Substitutions in a nanobody against a Nocardia DUF4440 domain-containing protein

Target sequence: MSASDSLDPVAEVEHVHALLSAWLGTDADQQVLEQFAATQHDSFSMVTLDGARVSQSELLSGLRRAKNSRPGLDIEIDDVELLLVEGSVTVVRFLERHHFDGKHTDRRSTAVLTTDGAPPRYRWRIIQETAVPTD

Starting nanobody, numbered sequentially along the chain: QVQLVETGGGLVQPGGSLRLSCTASGFTGKIFDATWYRQAPGKQRELVAVINTVFGAINYTDSVRGRFTISRDNTKNMVYLQMNSLKPEDTAVYYCNVNDLDSWGQGTQVTVSS

Folding the sequences together gives this model.
């Protein structure tokens, strides 16, 4: 039985986005960014809403300059779908609802997570985002 | 090989305006992070403004907030800094960067004096 069987992908998706909203939405302690960075696989990459391919180092560099750039941002996670669990690999899809300045924008994301370490934890390897129209 | 070229600097009186431009020549990806920095004589390079589309983030150092506006043109690999209500303390060489590349341009001199 793999160690990943005891992990909760819904809790992981919610936790990572809570760290992100804390960093972007408040004058957070630097440790929040460090905790977020620790969730990522060293080979992490993502494709953004506008088709940009972003590496782990590029993402973190951008975050270091974006502390509290969206005061009061709240990211709500919904519709988490567990698409695949195979060995140490988990594929999830979820809705991200970003609440900011009295409005919201939505994106649906597919992510590839891997499990490593003792005790086991998820590492985020890939995210692909797609914009969801609000109308 | 990516080359960053800053233009639009000059000599301006206090209260004046300038619009800086940055071209990312040879860049073939999409710009998702754009920054302006400045360096005054004898001082360290400091962050002025950032626009990051991964997070929908726009941020400014406190001394320019409300006076400067960063923007980008996705289709032309262009980054801009509109500088209004310029003050003598804004005098510096201004540098852009995109996607935190390991290269820097020559910068463009902004001088604010009466």
């Amino acid at each position: 039985m793999s160690a990943s069987d005891s992990l909760d992908p819904v809790a992981e998706v919610e936790h990572v986005h809570a760290l992100l909203s804390a960093w972007l939405g408040t004058d957070a302690d630097q440790q929040v960014l460090e905790q977020f960075a620790a969730t990522q696989h060293d080979s992490f990459s993502m494709v953004t809403l506008d088709g940009a391919r972003v590496s782990q180092s590029e993402l973190l560099s951008g975050l270091r300059r974006a502390k509290n750039s969206r005061p009061g941002l709240d990211i709500e996670i919904d519709d988490v779908e567990l698409l695949l669990v195979e060995g140490s690999v988990t594929v999830v899809r979820f809705l991200e609802r970003h609440h900011f300045d009295g409005k919201h924008t939505d994106r649906r994301s597919t992510a590839v997570l891997t499990t490593d370490g003792a005790p086991p934890r998820y590492r985020w390897r890939i995210i692909q985002e797609t914009a969801v129209p609000t109308d | 090989q990516v080359q960053l070229v800053e233009t639009g600097g000059g000599l301006v009186q206090p209260g004046g305006s300038l619009r800086l431009s940055c071209t990312a020549s040879g860049f073939t990806g999409k710009i998702f992070d754009a920054t302006w920095y400045r360096q005054a004589p004898g001082k360290q390079r400091e962050l002025v403004a950032v626009i990051n589309t991964v997070f929908g983030a726009i941020n400014y150092t406190d001394s320019v907030r409300g006076r400067f506006t960063i923007s980008r043109d996705n289709t032309k690999n262009m980054v801009y800094l509109q500088m209004n209500s310029l003050k003598p303390e804004d005098t510096a060489v201004y540098y852009c960067n995109v996607n935190d590349l390991d290269s820097w341009g020559q910068g463009t001199q902004v001088t604010v004096s009466s």

The target site comprised helical residues L24 and E58 to R65, strand residues including M46, T48 and A52 to V54, and loop residues including D50 and A66 to R70. All structures and outcomes here were computed, with no assay behind them. Each trial altered the nanobody and was compared with the incumbent, the best design so far.

Trial 1 made K30F in CDR1, and predicted binding fell sharply. Lysine had rested against target D50 and A52 and hydrogen bonded to the D50 backbone. Phenylalanine kept the packing but lost the bond, and binder F32 and T35 lost contacts too. A bulky, uncharged ring probably suited this acidic spot poorly.

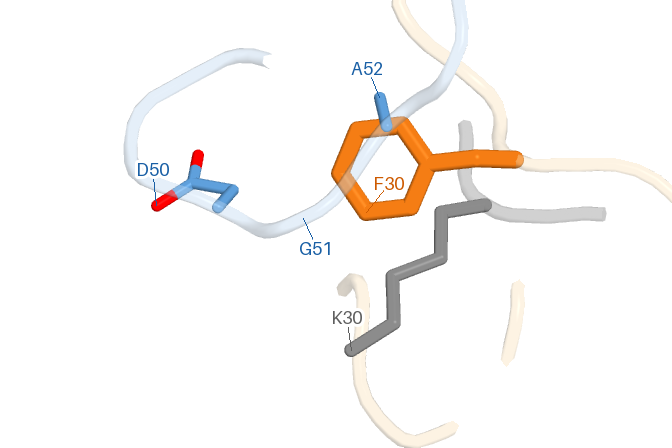
K30F near target D50 and A52, with the old side chain gray, the new one orange and the target blue. Throughout, dashed lines are the polar contacts of just the one model drawn; the text counts only contacts that most of the models share.

After V54T in CDR2, in trial 2, modelled affinity was much lower. Threonine touched target M46 and T48 as valine had, but binder G56 lost its backbone hydrogen bond to target R70. A hydroxyl in place of a methyl may have been costly in this largely nonpolar patch.

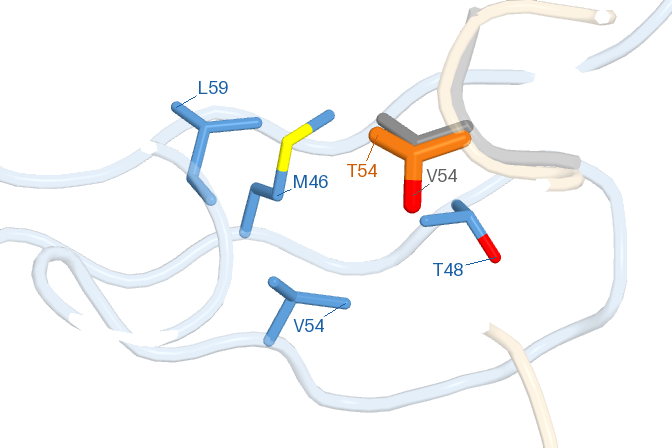
V54T with target M46, T48, V54 and L59.

In trial 3, V50Q in CDR2 left computed affinity about the same, and the incumbent stayed. Glutamine still lay against target R65 and added a hydrogen bond to the target G62 backbone, while binder N59 gained one to the R65 backbone. Losses from binder G56 to target R70 and binder F55 to target L20 may have offset these gains.

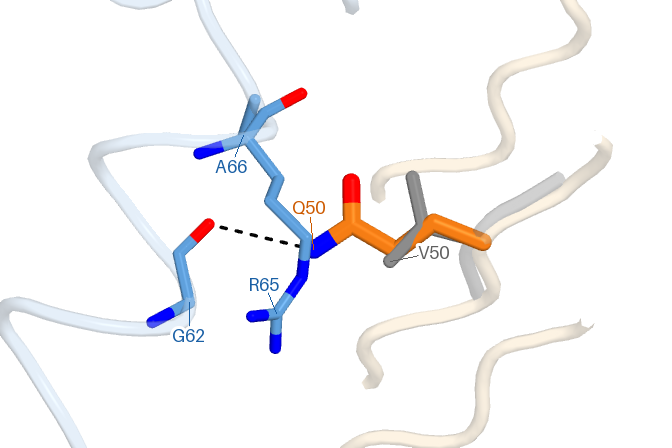
V50Q with target G62, R65 and A66.

Trial 4 paired G56S and I58P in CDR2, and the prediction was strongly unfavorable. G56 had hydrogen bonded to target R70 through its backbone, and I58 had grazed target S69. The variant could not be placed reliably. Either removing glycine or adding proline could have restricted the loop's shape.

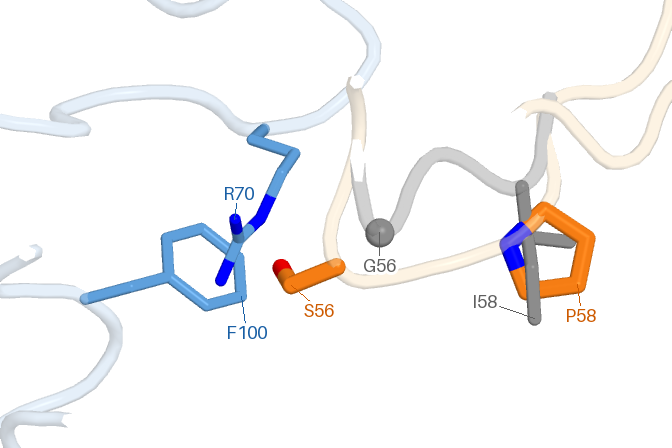
G56S and I58P laid onto the earlier design's pose, with target R70 and F100.

Trial 5 introduced G29N in CDR1, and predicted affinity improved. Glycine had made no lasting contact, whereas asparagine leaned on target R53 and hydrogen bonded to its backbone. This new hold on the strand apparently outweighed losing the bond from binder K30 to target D50 and the contact of binder F55 with target L20. The variant became the incumbent.

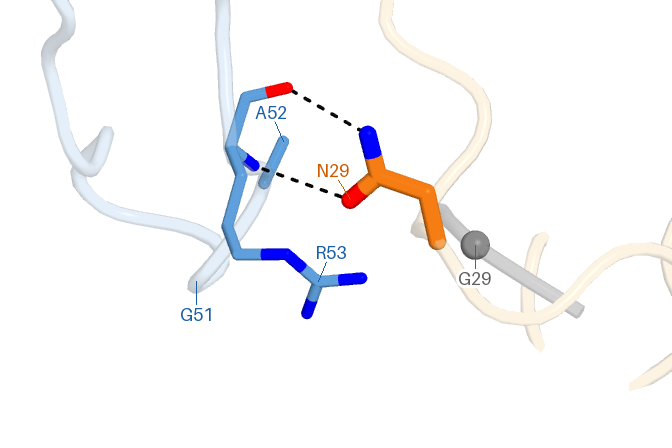
G29N with target G51, A52 and R53.

With F32Y in CDR1, in trial 6, binding was expected to decrease. Tyrosine retained phenylalanine's packing against target A52, V54 and E58 and added a hydrogen bond to E58. The contacts did not explain the decline, though partly burying a hydroxyl can cost more than its bond repays.

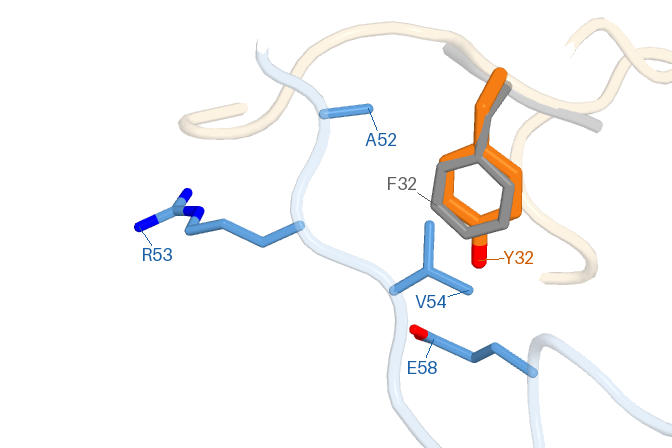
F32Y with target A52, R53, V54 and E58.

After A57S in CDR2 and L101T in CDR3, in trial 7, modelled affinity was higher. Alanine had packed against target A66, while serine only brushed target A66, S69 and R70. Neither residue at binder position 101 touched the target consistently. The contacts offered no clear explanation, and neither substitution could be credited alone. Both were carried forward.

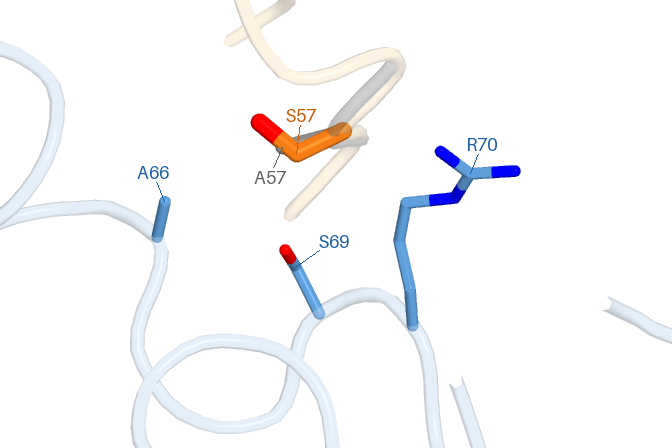
A57S with target A66, S69 and R70.

In trial 8, N29E and S57D together lowered computed affinity greatly. N29 had held target R53, and S57 had skimmed the loop around target R70, but the variant yielded no dependable complex. Nearby target arginines evidently did not guarantee that acidic residues would fit, although the two effects could not be separated.

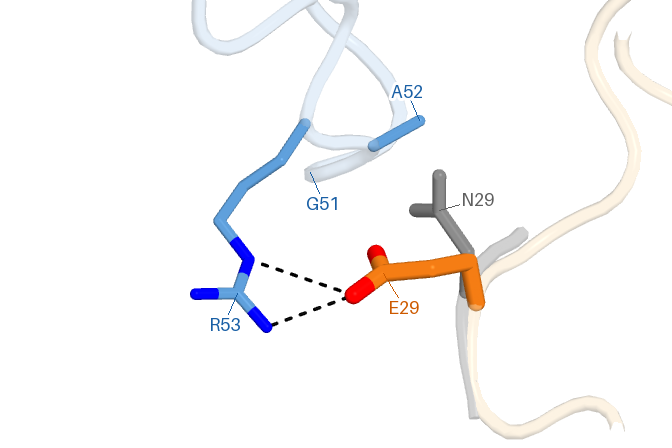
N29E with target G51, A52 and R53.

Trial 9 made F32K, which was predicted to be highly unfavorable. The ring had covered target A52, V54 and E58, and with lysine no reliable pose emerged. Taken with F32Y, this suggested that a nonpolar ring mattered more here than a polar partner for E58.

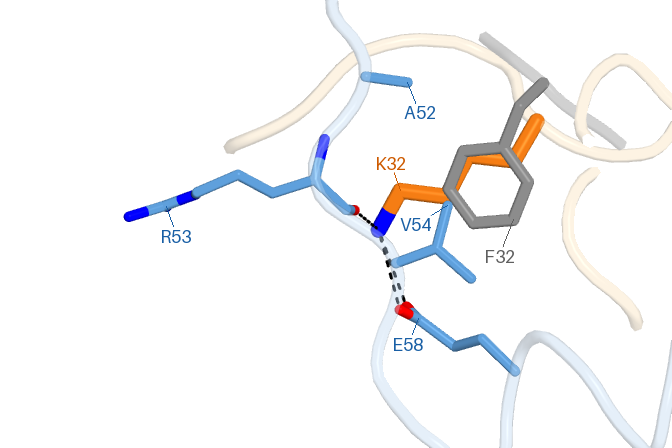
F32K with target A52, R53, V54 and E58.

Trial 10 combined D33K in CDR1 with F55L in CDR2, and predicted affinity was much reduced. D33 had formed a salt bridge with target R65, and F55 had nestled among target L24, L59, L63 and their neighbors. The modelled placement became uncertain. Charge repulsion from R65, poorer filling by leucine, or both could have been responsible.

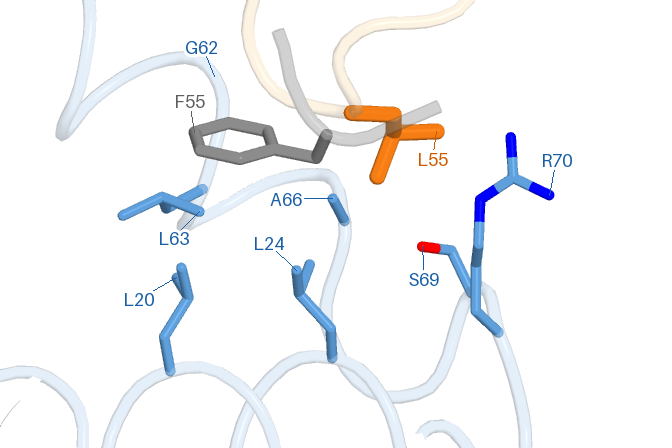
F55L with target L20, L24, L63 and R70.

With T28V in CDR1 and D100N in CDR3, in trial 11, binding was expected to weaken. Valine lacked the hydroxyl of threonine and lost its hydrogen bond to target R53. Asparagine preserved aspartate's bond to target S61 but removed a negative charge near target R65. Either change may have contributed.

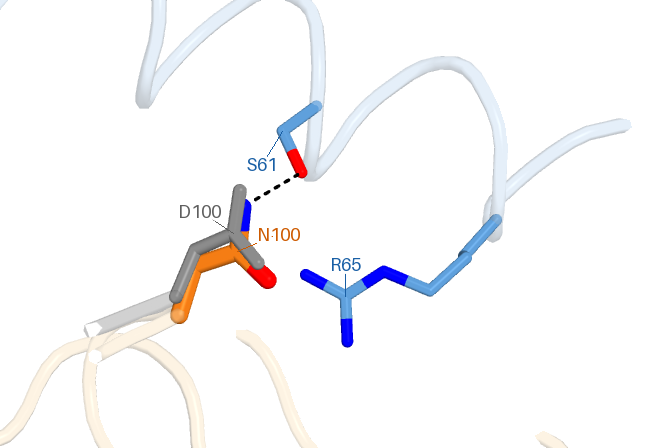
D100N with target S61 and R65.

After I58T in CDR2, in trial 12, modelled affinity was essentially unchanged. Both side chains only grazed target S69, consistent with a peripheral position. Binder S57 gained contact with target R70 while binder V50 lost contact with target R65. The incumbent was retained.

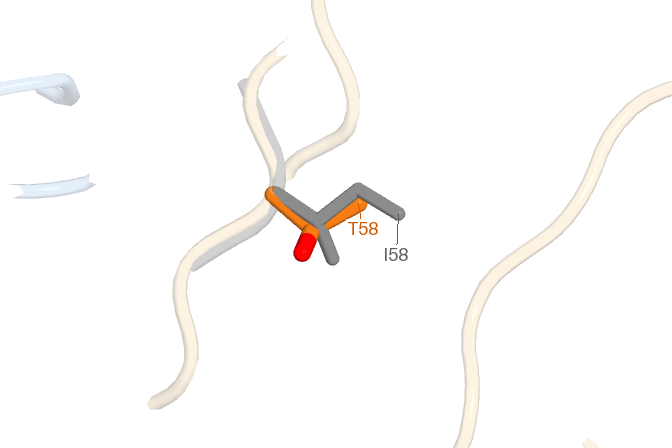
I58T, with no target residue close enough to be drawn.

In trial 13, K30G lowered computed affinity steeply. Lysine had packed on target A52, which glycine hardly reached. Binder N29 also lost its hydrogen bond to target R53, and binder V54 its contact with target T48. Lysine thus seemed to help seat the loops even without its original bond to target D50.

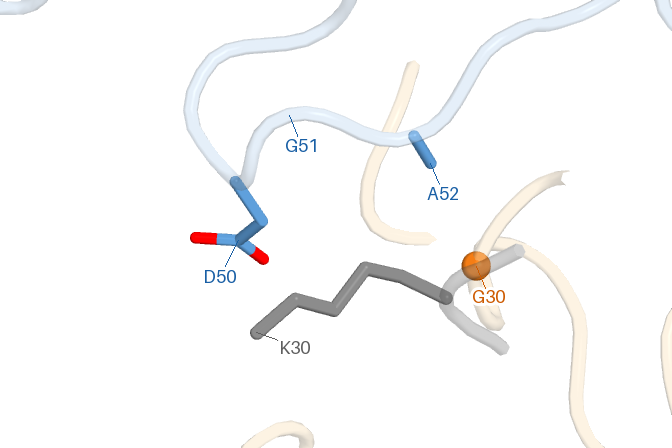
K30G with target D50, G51 and A52.

Trial 14 paired K30S with F55L, and the prediction was again far less favorable. The nanobody adopted a different pose, in which serine hydrogen bonded to target E58 instead of resting on target A52. Leucine touched target L24 and R70 and made a backbone hydrogen bond to target R107, but lacked phenylalanine's contacts with target L20, L59, G62 and L63. Leucine was never tested alone, so its share of the decline remained unknown.

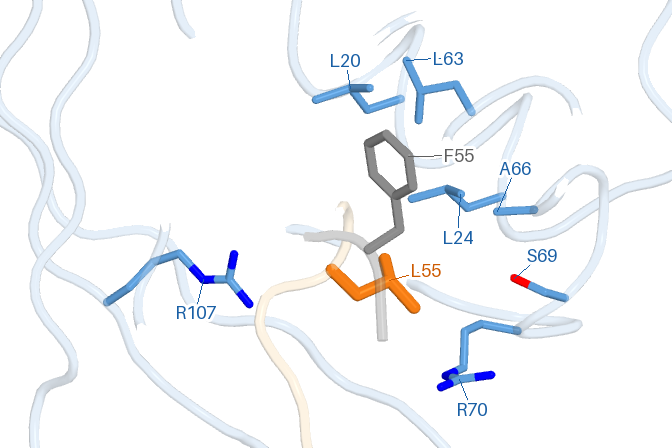
F55L with target L24, L63, R70 and R107.

Trial 15 made D33E, and predicted affinity improved. Glutamate kept the salt bridge to target R65, binder D100 regained its own bridge to that arginine, and binder F55 gained contact with target A66. Framework R72 of the binder lost its salt bridge to target D50. The longer acid may have let R65 engage both partners more comfortably. The substitution was kept.

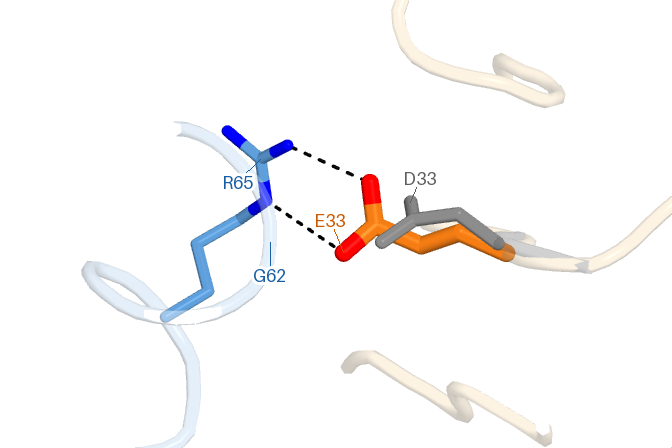
D33E with target G62 and R65.

The best design carried G29N, D33E, A57S and L101T, and was predicted to bind far better than the start, with a confidently modelled interface.

Final sequence: QVQLVETGGGLVQPGGSLRLSCTASGFTNKIFEATWYRQAPGKQRELVAVINTVFGSINYTDSVRGRFTISRDNTKNMVYLQMNSLKPEDTAVYYCNVNDTDSWGQGTQVTVSS

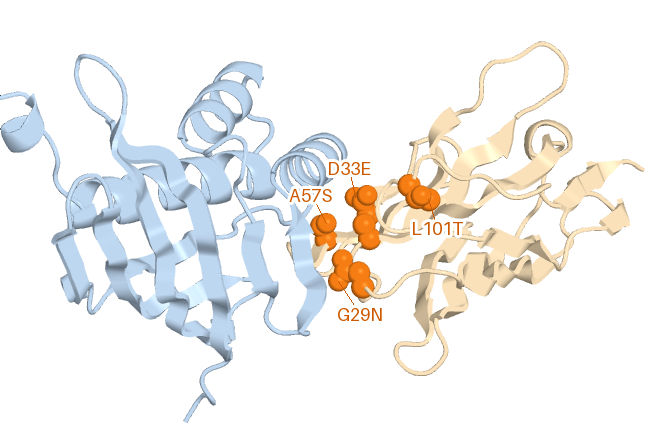
The final complex, with the target pale blue, the binder pale orange and side chains that differ from the start as orange spheres.

For this target, the predictions favored nonpolar packing flanked by specific polar contacts. Binder F32 covered target A52, V54 and E58, binder V54 met target M46 and T48, and binder F55 lay among target L24, L59 and L63. Target R65 was best served by glutamate at binder position 33, with D100 alongside. Along the target strand, the preferred binder residues were asparagine at 29, bonding to the R53 backbone, and lysine at 30, lying against A52.

Binder positions 50 and 58 tolerated glutamine and threonine, respectively. The predictions argued against replacing K30 or adding polarity at binder positions 32 and 54. Evidence against changing binder T28, F55, G56 or D100, placing lysine at 33 or proline at 58, or adding acids at 29 and 57 came only from paired substitutions. An extra hydrogen bond did not by itself ensure better predicted binding.